Side-chain preferences of an antibody Fv modelled against ParE

An arginine on the N-terminal strand of ParE, a plasmid stabilization system protein from Hyphomicrobiales, lay within reach of both chains of the starting antibody Fv. The site extended from this strand onto helices bearing further arginines and a patch of leucines.

Target sequence: MRLRLTRTAARQLDHVLADIARHNPSGADAVRRRIGACLELLLRHPYAGQTTDRRGIRRIVVSPYPYIMTYRVGADEVIVRTIRHTARRPGA

Starting design: VH: QVQLVQSGAEVKKPGASVKVSCKASGYIFTFYSMHWVRQAPGQGLEWMGYINLRNGKTKYNEKFKGKATMTSDTSASTAYMELSSLRSDDTAVYYCARVLGYAYFLDYWGQGTTVTVSS VL: DIVMTQSPSTLSASVGDRVTITCKASQSISNYLAWYQQKPGKAPKLLISDASDLDSGVPSRFSGSGSGTEFTLTISSLQPDDFATYFCQQTYSDPPTFGQGTKLEIK

Modelled complex:
């Protein structure tokens, strides 16, 4: 089982970590470590994330932090597509 | 503002060694690996190996085992590559470039360090 | 090691031309392929990852396609800024080998 981030996911991760690190470098490192743990979880349990309304796309929350990773499970690989801050809106 | 700034050009004699540095800024250094790529004059790109900046683990292209040694100093956000027992065919530009874990592509590159080996 | 073979080695073209550069792998690499642009005296710059995904800020006249063993980089309408050397790289297995490069020259 392989895991890869798309270039989009990689840029989003850079943005997320840089944004946190502006005011909280230790918090950015904590979020980075939690994302790493989630990626390892997906390698062992590729279907651990919740299904979405987009065919073949799953999501997992980077708990306890307000970030969601979306990903696809392909033949012998997990492809992380996006890493974004959660949006808390009515009806979401 | 990701930046990789490499040390300056070096001129060496055969048999000497050289240590090239690559200082990173604008990102969290330890979440990435640092890769080294060589380009001999008028030639293409050759992948030399990497160092995982979190745990210090290295992997070398077999061609460069025993020639290159990759290290890092996380407190200085700096990666190093040492070339030993230099020969004239080690004359090249040496690039550092980063890879986000699991991303596999080289998204930001240093400006390159020219190493010239001549008698 | 997976051998990456680019063709042509040198390509002469005029502004406005459509150009295509080909990269062939010695075994299947799925879509684990990146394209880089290098101008004289400069470091390579990532253009495309995963065979077809344009990096942020890369003009839409660039496109990539292919999977398995054959891949193409296409520039739909060549601009003066596009004269450079282009490299493919397989990212499927270590060592992540590069093609030998294609030099794109002004005609």
């Amino acid at each position: 089982m392989r895991l890869r981030l798309t270039r989009t996911a990689a840029r989003q991760l850079d943005h997320v970590l840089a944004d946190i690190a502006r005011h909280n470098p230790s918090g950015a490192d904590a979020v980075r470590r939690r994302i790493g743990a989630c990626l390892e979880l997906l390698l062992r349990h590729p279907y651990a994330g919740q299904t979405t309304d987009r065919r073949g796309i799953r999501r997992i929350v980077v708990s306890p932090y307000p970030y969601i990773m979306t990903y696809r499970v392909g033949a012998d690989e997990v492809i992380v597509r996006t890493i974004r801050h959660t949006a808390r809106r009515p009806g979401a | 503002q990701v930046q990789l700034v490499q040390s300056g050009a070096e001129v060496k004699k055969p048999g000497a060694s050289v240590k090239v540095s690559c200082k990173a800024s604008g990102y969290i250094f330890t979440f990435y690996s640092m890769h080294w790529v060589r380009q001999a004059p008028g030639q293409g790109l050759e992948w030399m190996g990497y160092i995982n900046l979190r745990n210090g683990k290295t992997k070398y292209n077999e061609k460069f085992k025993g020639k290159a040694t990759m290290t890092s100093d996380t407190s200085a956000s700096t990666a190093y590559m040492e070339l030993s027992s230099l020969r004239s065919d080690d004359t090249a530009v040496y690039y550092c470039a980063r890879v986000l874990g699991y991303a596999y592509f080289l998204d930001y590159w240093g400006q390159g360090t020219t190493v010239t080996v001549s008698s | 090691d997976i051998v990456m073979t680019q063709s042509p080695s040198t390509l002469s073209a005029s502004v406005g031309d459509r150009v295509t550069i080909t990269c062939k792998a010695s075994q299947s690499i799925s879509n684990y392929l990146a394209w880089y642009q290098q101008k004289p005296g400069k470091a390579p710059k990532l253009l495309i990852s995963d065979a077809s995904d344009l990096d942020s800020g890369v003009p839409s006249r660039f496109s990539g396609s292919g999977s398995g063993t054959e891949f193409t980089l296409t520039i739909s309408s060549l601009q003066p800024d596009d004269f450079a050397t282009y490299f493919c790289q397989q990212t499927y297995s270590d060592p992540p080998t590069f093609g030998q490069g294609t030099k794109l020259e002004i005609k």

Residues were numbered sequentially along each chain, not by an antibody scheme. Binder residues carry the prefix VH or VL, and all others belong to ParE. All structures and outcomes were computed, and none was measured experimentally. Each trial modified the incumbent, the best design so far, and was compared with it.

(1) VH Y102→I/A103→W altered CDR-H3, where the tyrosine rested against L3 and L39, paired its backbone with L5 and hydrogen-bonded to E40, while the alanine grazed L5. As a result of these substitutions, much predicted affinity was lost. The variant could not be placed reliably on ParE. Lost aromatic packing or crowding by tryptophan may have been responsible.

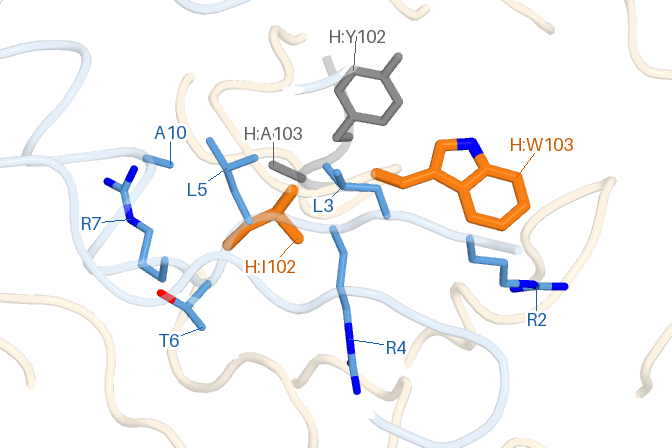
VH Y102→I/A103→W overlaid on the incumbent's pose near L3, R4 and L5, with old side chains gray, new ones orange and target residues blue. Here and below, any dashes link polar atoms that lie close in one sampled model; the text follows the consensus of the predictions, so the two can differ.

(2) VH A103→D changed only the alanine bordering L5. With this substitution, binding would probably be severely compromised. No dependable binding orientation emerged, perhaps because a carboxylate was costly to bury beside a leucine.

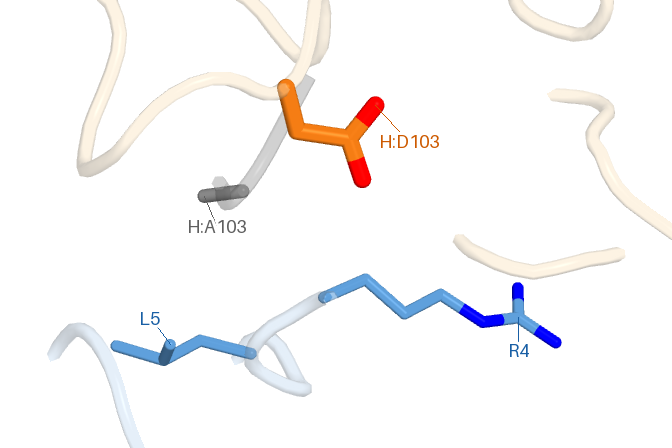
VH A103→D overlaid on the incumbent's pose beside R4 and L5.

(3) VL N31→Y replaced a CDR-L1 asparagine that hydrogen-bonded to R4. Binding was predicted to be poorer. The tyrosine only brushed R72, E77 and I79; elsewhere, VL T91 gained a backbone hydrogen bond with R4, and VL D55 ceased packing against R7. The ring apparently offered too little in exchange for a direct polar contact.

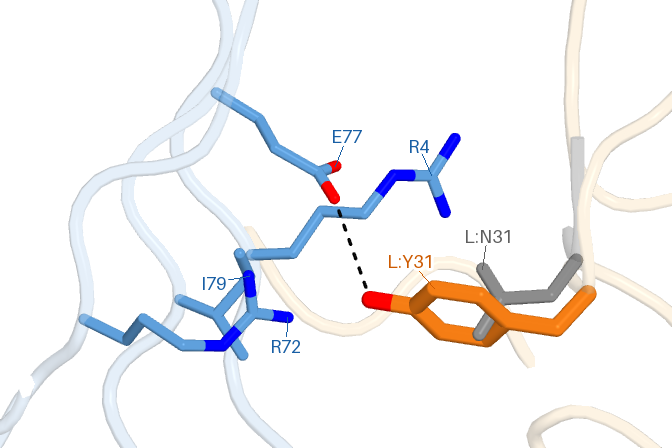
VL N31→Y with R4, R72, E77 and I79.

(4) VL N31→D placed a negative charge at the same position facing R4. The variant's predicted affinity rose above the incumbent's, and the substitution was carried forward. Aspartate formed a salt bridge with R4, which plausibly outweighed both repulsion from nearby E77 and the loss of VL D55 packing against R7.

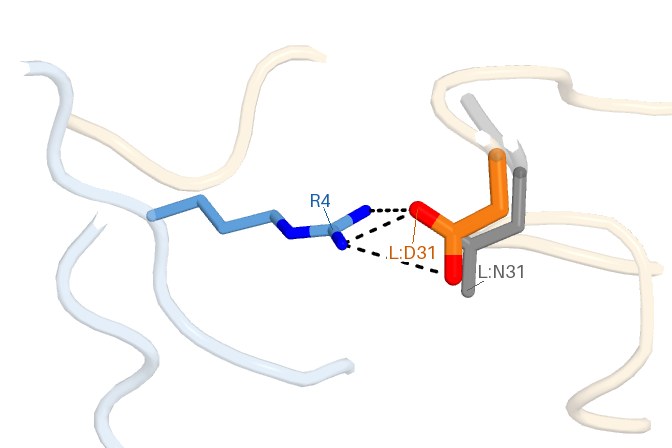
VL N31→D beside R4.

(5) VH L100→P exchanged a CDR-H3 leucine lying against A10 and L13. In the model, this appeared to boost binding, and the variant became the incumbent. Proline retained only the A10 contact, so contacts did not explain the gain. Its ring restricts backbone rotation and may have held the loop in a suitable shape.

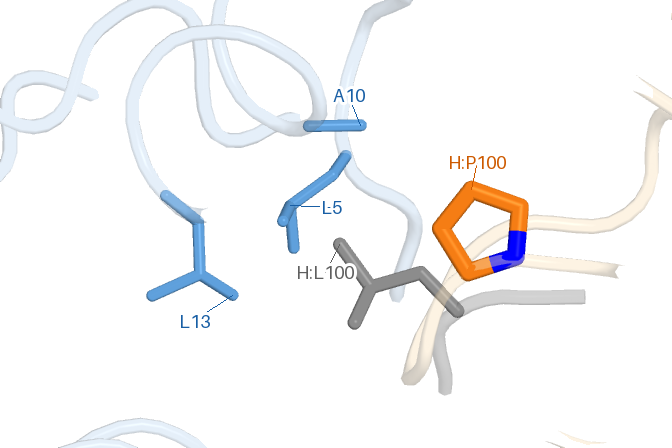
VH L100→P with L5, A10 and L13.

(6) VL Y92→Q removed a CDR-L3 ring that lay along R2, at a position also linked to R2 by a backbone hydrogen bond. As a result, predicted affinity was lost. Glutamine preserved the bond but not the packing, and VH I28 lost contact with A21. An aromatic face probably suited the flat, charged end of arginine better than a flexible amide did.

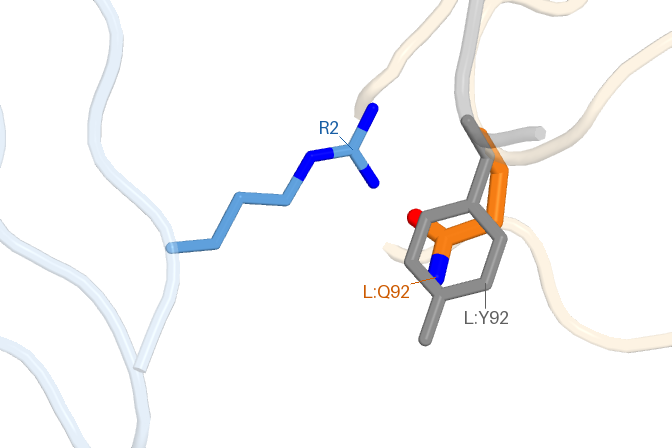
VL Y92→Q beside R2.

(7) VH Y102→L/VL Y92→L replaced the tyrosines that contacted L3, L5 and L39, and R2, respectively. With both changes, binding would probably be greatly compromised. The leucines nevertheless kept the same packing partners and backbone hydrogen bonds, leaving the decline unexplained by contacts. Aromatic shape may have mattered at either position or both.

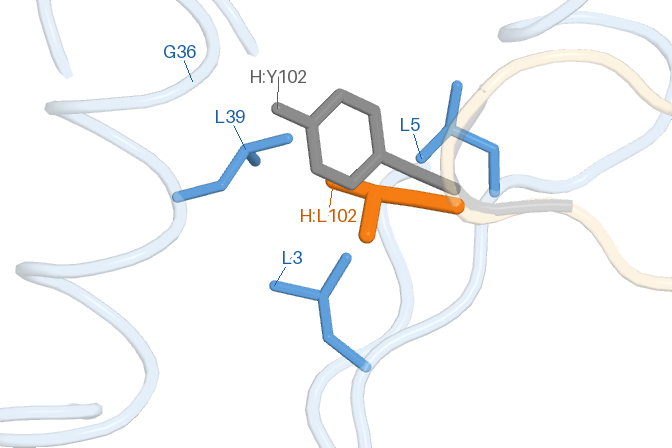
VH Y102→L with L3, L5, G36 and L39.

(8) VL D94→K reversed the charge of a CDR-L3 residue without a persistent target contact. Binding was predicted to be comparable, and the incumbent was retained. Lysine likewise found no partner, suggesting that this position lay outside the working interface.

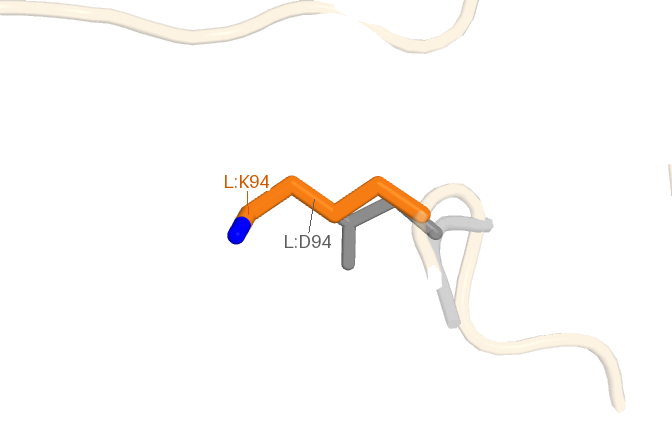
VL D94→K, with no target residue near enough to draw.

(9) VH F105→S removed a CDR-H3 ring that leaned on R7. The variant's predicted affinity sank below the incumbent's. Serine made no lasting contact, and VH R98 lost both its salt bridge with D14 and its proximity to R7. The phenylalanine may have covered the target arginine while also organizing neighboring side chains.

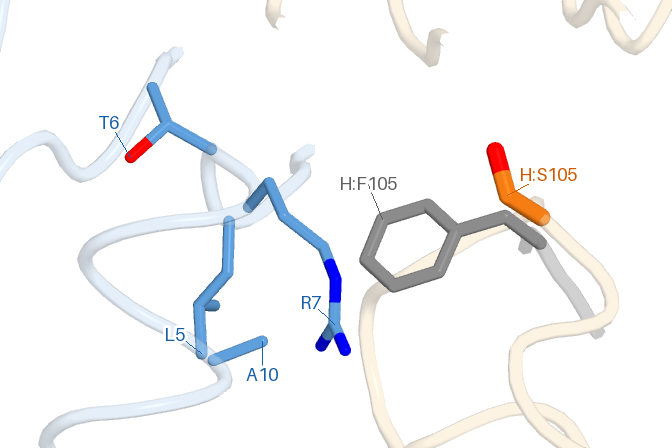
VH F105→S with L5, T6, R7 and A10.

(10) VH P100→G/VL D55→S changed the proline against A10 and the CDR-L2 aspartate that formed salt bridges with R7 and R11. In the model, the pair appeared to compromise binding severely. No reliable complex was obtained. Greater loop flexibility and lost charge pairing were both plausible causes, but could not be separated.

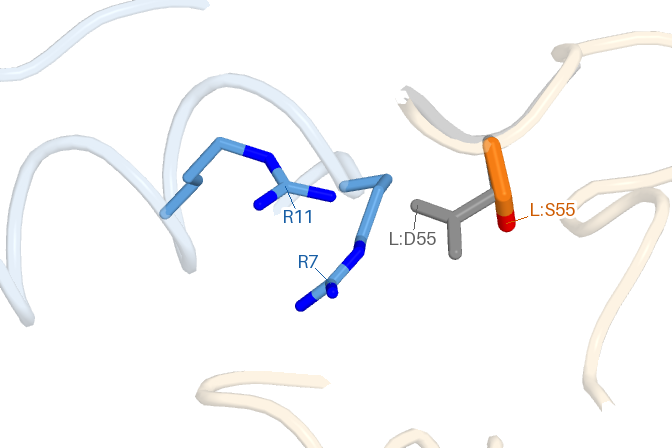
VL D55→S overlaid on the incumbent's pose beside R7 and R11.

(11) VH R98→K/VL D31→G altered the salt-bridge partners of D14 and R4, respectively. The result was a large loss of predicted affinity. Lysine still paired with D14, but glycine made no stable contact. VH D107 also lost its hold on R7, and VH Y102 shifted from L3 to L13. New contacts of VH F31 with R32 and VL D55 with R7 apparently did not compensate. Removal of the aspartate probably contributed, given trial 4, although the lysine may have done so too.

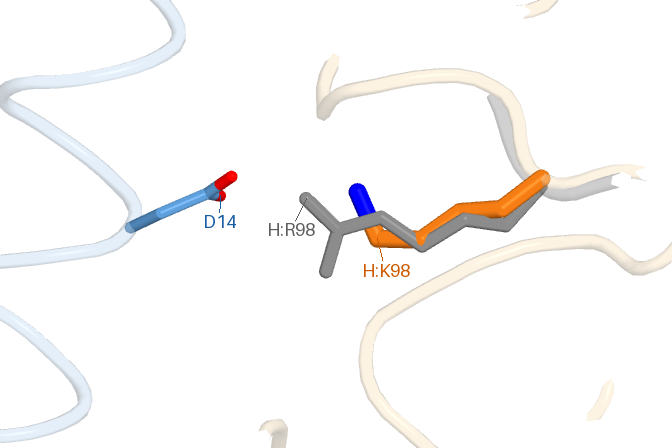
VH R98→K beside D14.

(12) VH F31→N/VL P96→W replaced a CDR-H1 phenylalanine resting on L17 and R32 and a CDR-L3 proline with no consistent target contact. With these substitutions, binding would probably be greatly improved, and both were carried forward. Asparagine only skimmed L17 and R32, and tryptophan did not engage ParE. The contact of VH I28 with A21, the salt bridge of VH R98 with D14 and the hydrogen bond of VH Y104 to the L3 backbone all disappeared. Contacts therefore did not account for the gain. Altered packing within the Fv was one possibility, but neither substitution could be credited alone.

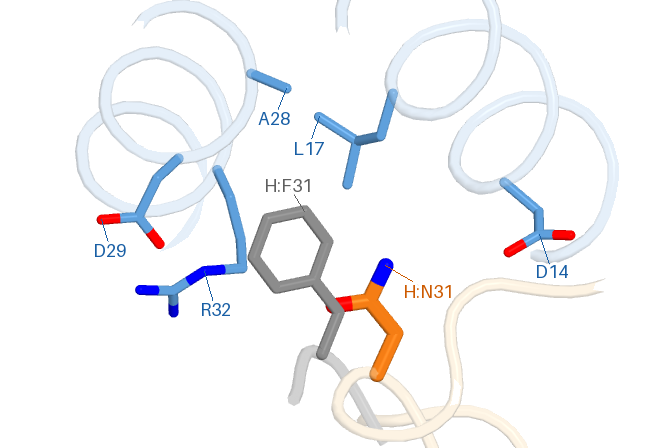
VH F31→N with D14, L17, A28, D29 and R32.

(13) VL D50→R reversed the charge of a CDR-L2 aspartate salt-bridged to R4. Binding was predicted to be far poorer. The model settled on no trustworthy arrangement, consistent with an attraction having been replaced by repulsion between bulky arginines.

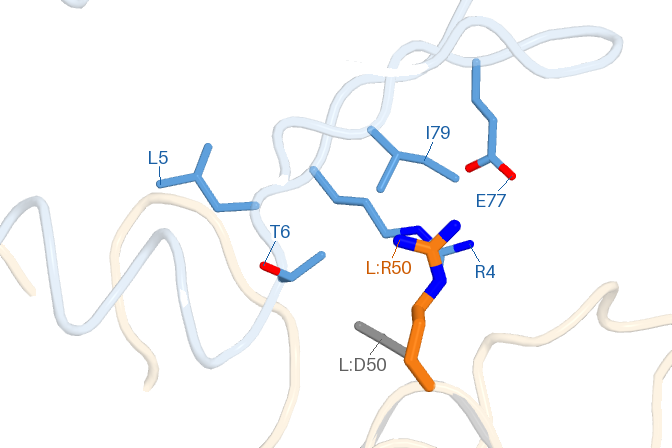
VL D50→R overlaid on the incumbent's pose near R4, T6 and E77.

(14) VH I28→V/Y102→F shortened the CDR-H1 isoleucine touching L17 and removed the hydroxyl from the tyrosine among L3, L5 and L39. The variant's predicted affinity fell below the incumbent's. Valine lost L17 and merely grazed D14, whereas phenylalanine kept the leucine contacts and the backbone bond with L5. Shorter reach toward L17 was a possible cause, although a role for the hydroxyl was not excluded.

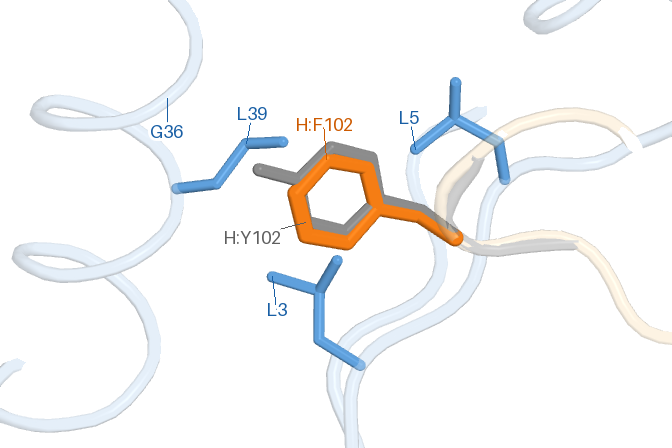
VH Y102→F with L3, L5, G36 and L39.

(15) VH Y108→D replaced a tyrosine at the end of CDR-H3 that made only glancing contact with R7. The substitution appeared neutral for modelled binding and was not kept. Aspartate formed no stable contact, suggesting that negative charge offered little unless positioned to meet an arginine.

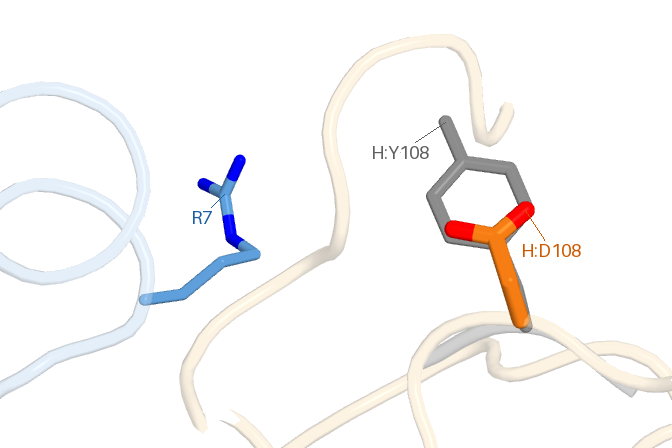
VH Y108→D near R7.

(16) VH Y104→W enlarged the CDR-H3 ring lying against R4. As a result, predicted affinity declined. Tryptophan still rested on R4, so the contacts offered no explanation; the larger ring may simply have fitted less well.

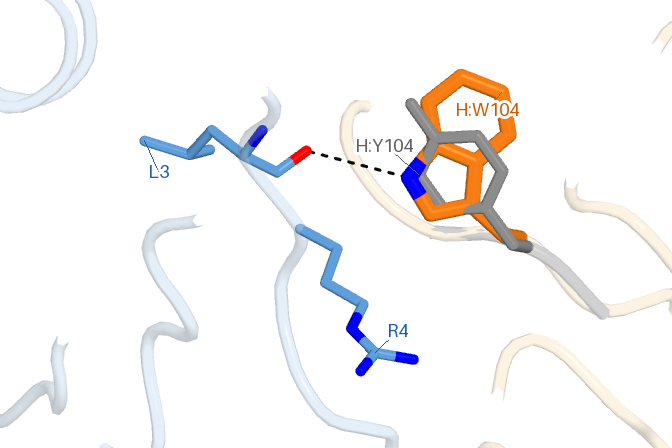
VH Y104→W with L3 and R4.

The best design overall came from trial 12 and combined VH F31→N/L100→P with VL N31→D/P96→W. It was predicted to bind far better than the starting design, through a confidently modelled interface.

Final design: VH: QVQLVQSGAEVKKPGASVKVSCKASGYIFTNYSMHWVRQAPGQGLEWMGYINLRNGKTKYNEKFKGKATMTSDTSASTAYMELSSLRSDDTAVYYCARVPGYAYFLDYWGQGTTVTVSS VL: DIVMTQSPSTLSASVGDRVTITCKASQSISDYLAWYQQKPGKAPKLLISDASDLDSGVPSRFSGSGSGTEFTLTISSLQPDDFATYFCQQTYSDPWTFGQGTKLEIK

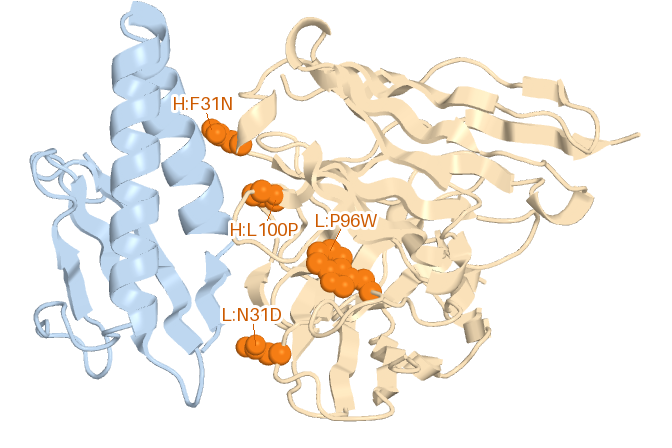
The final complex, with ParE pale blue, the Fv pale orange and side chains differing from the start shown as orange spheres.

The predictions favored a binder that met ParE's arginines with both carboxylates and aromatic rings. R4 paired with VL D31 and VL D50 and was flanked by VH Y104 and VL Y32, the latter also hydrogen-bonding to E77. R7 was held by VH F105, VH D107 and VL D55, which also reached R11, while R2 lay against VL Y92. On the nonpolar surface, VH Y102 joined leucine packing to backbone pairing with L5, and VH I28 covered L17, although neither was varied alone. Proline was preferred to leucine at VH 100, and VH N31 and VL W96 were supported only as a pair.

VL 94 and VH 108 tolerated a change of charge without benefit. The predictions argued against positive charge at VL 50, an acid at VH 103, tyrosine at VL 31, a larger ring at VH 104, and exchanging the aromatics at VH 105 or VL 92 for smaller polar side chains.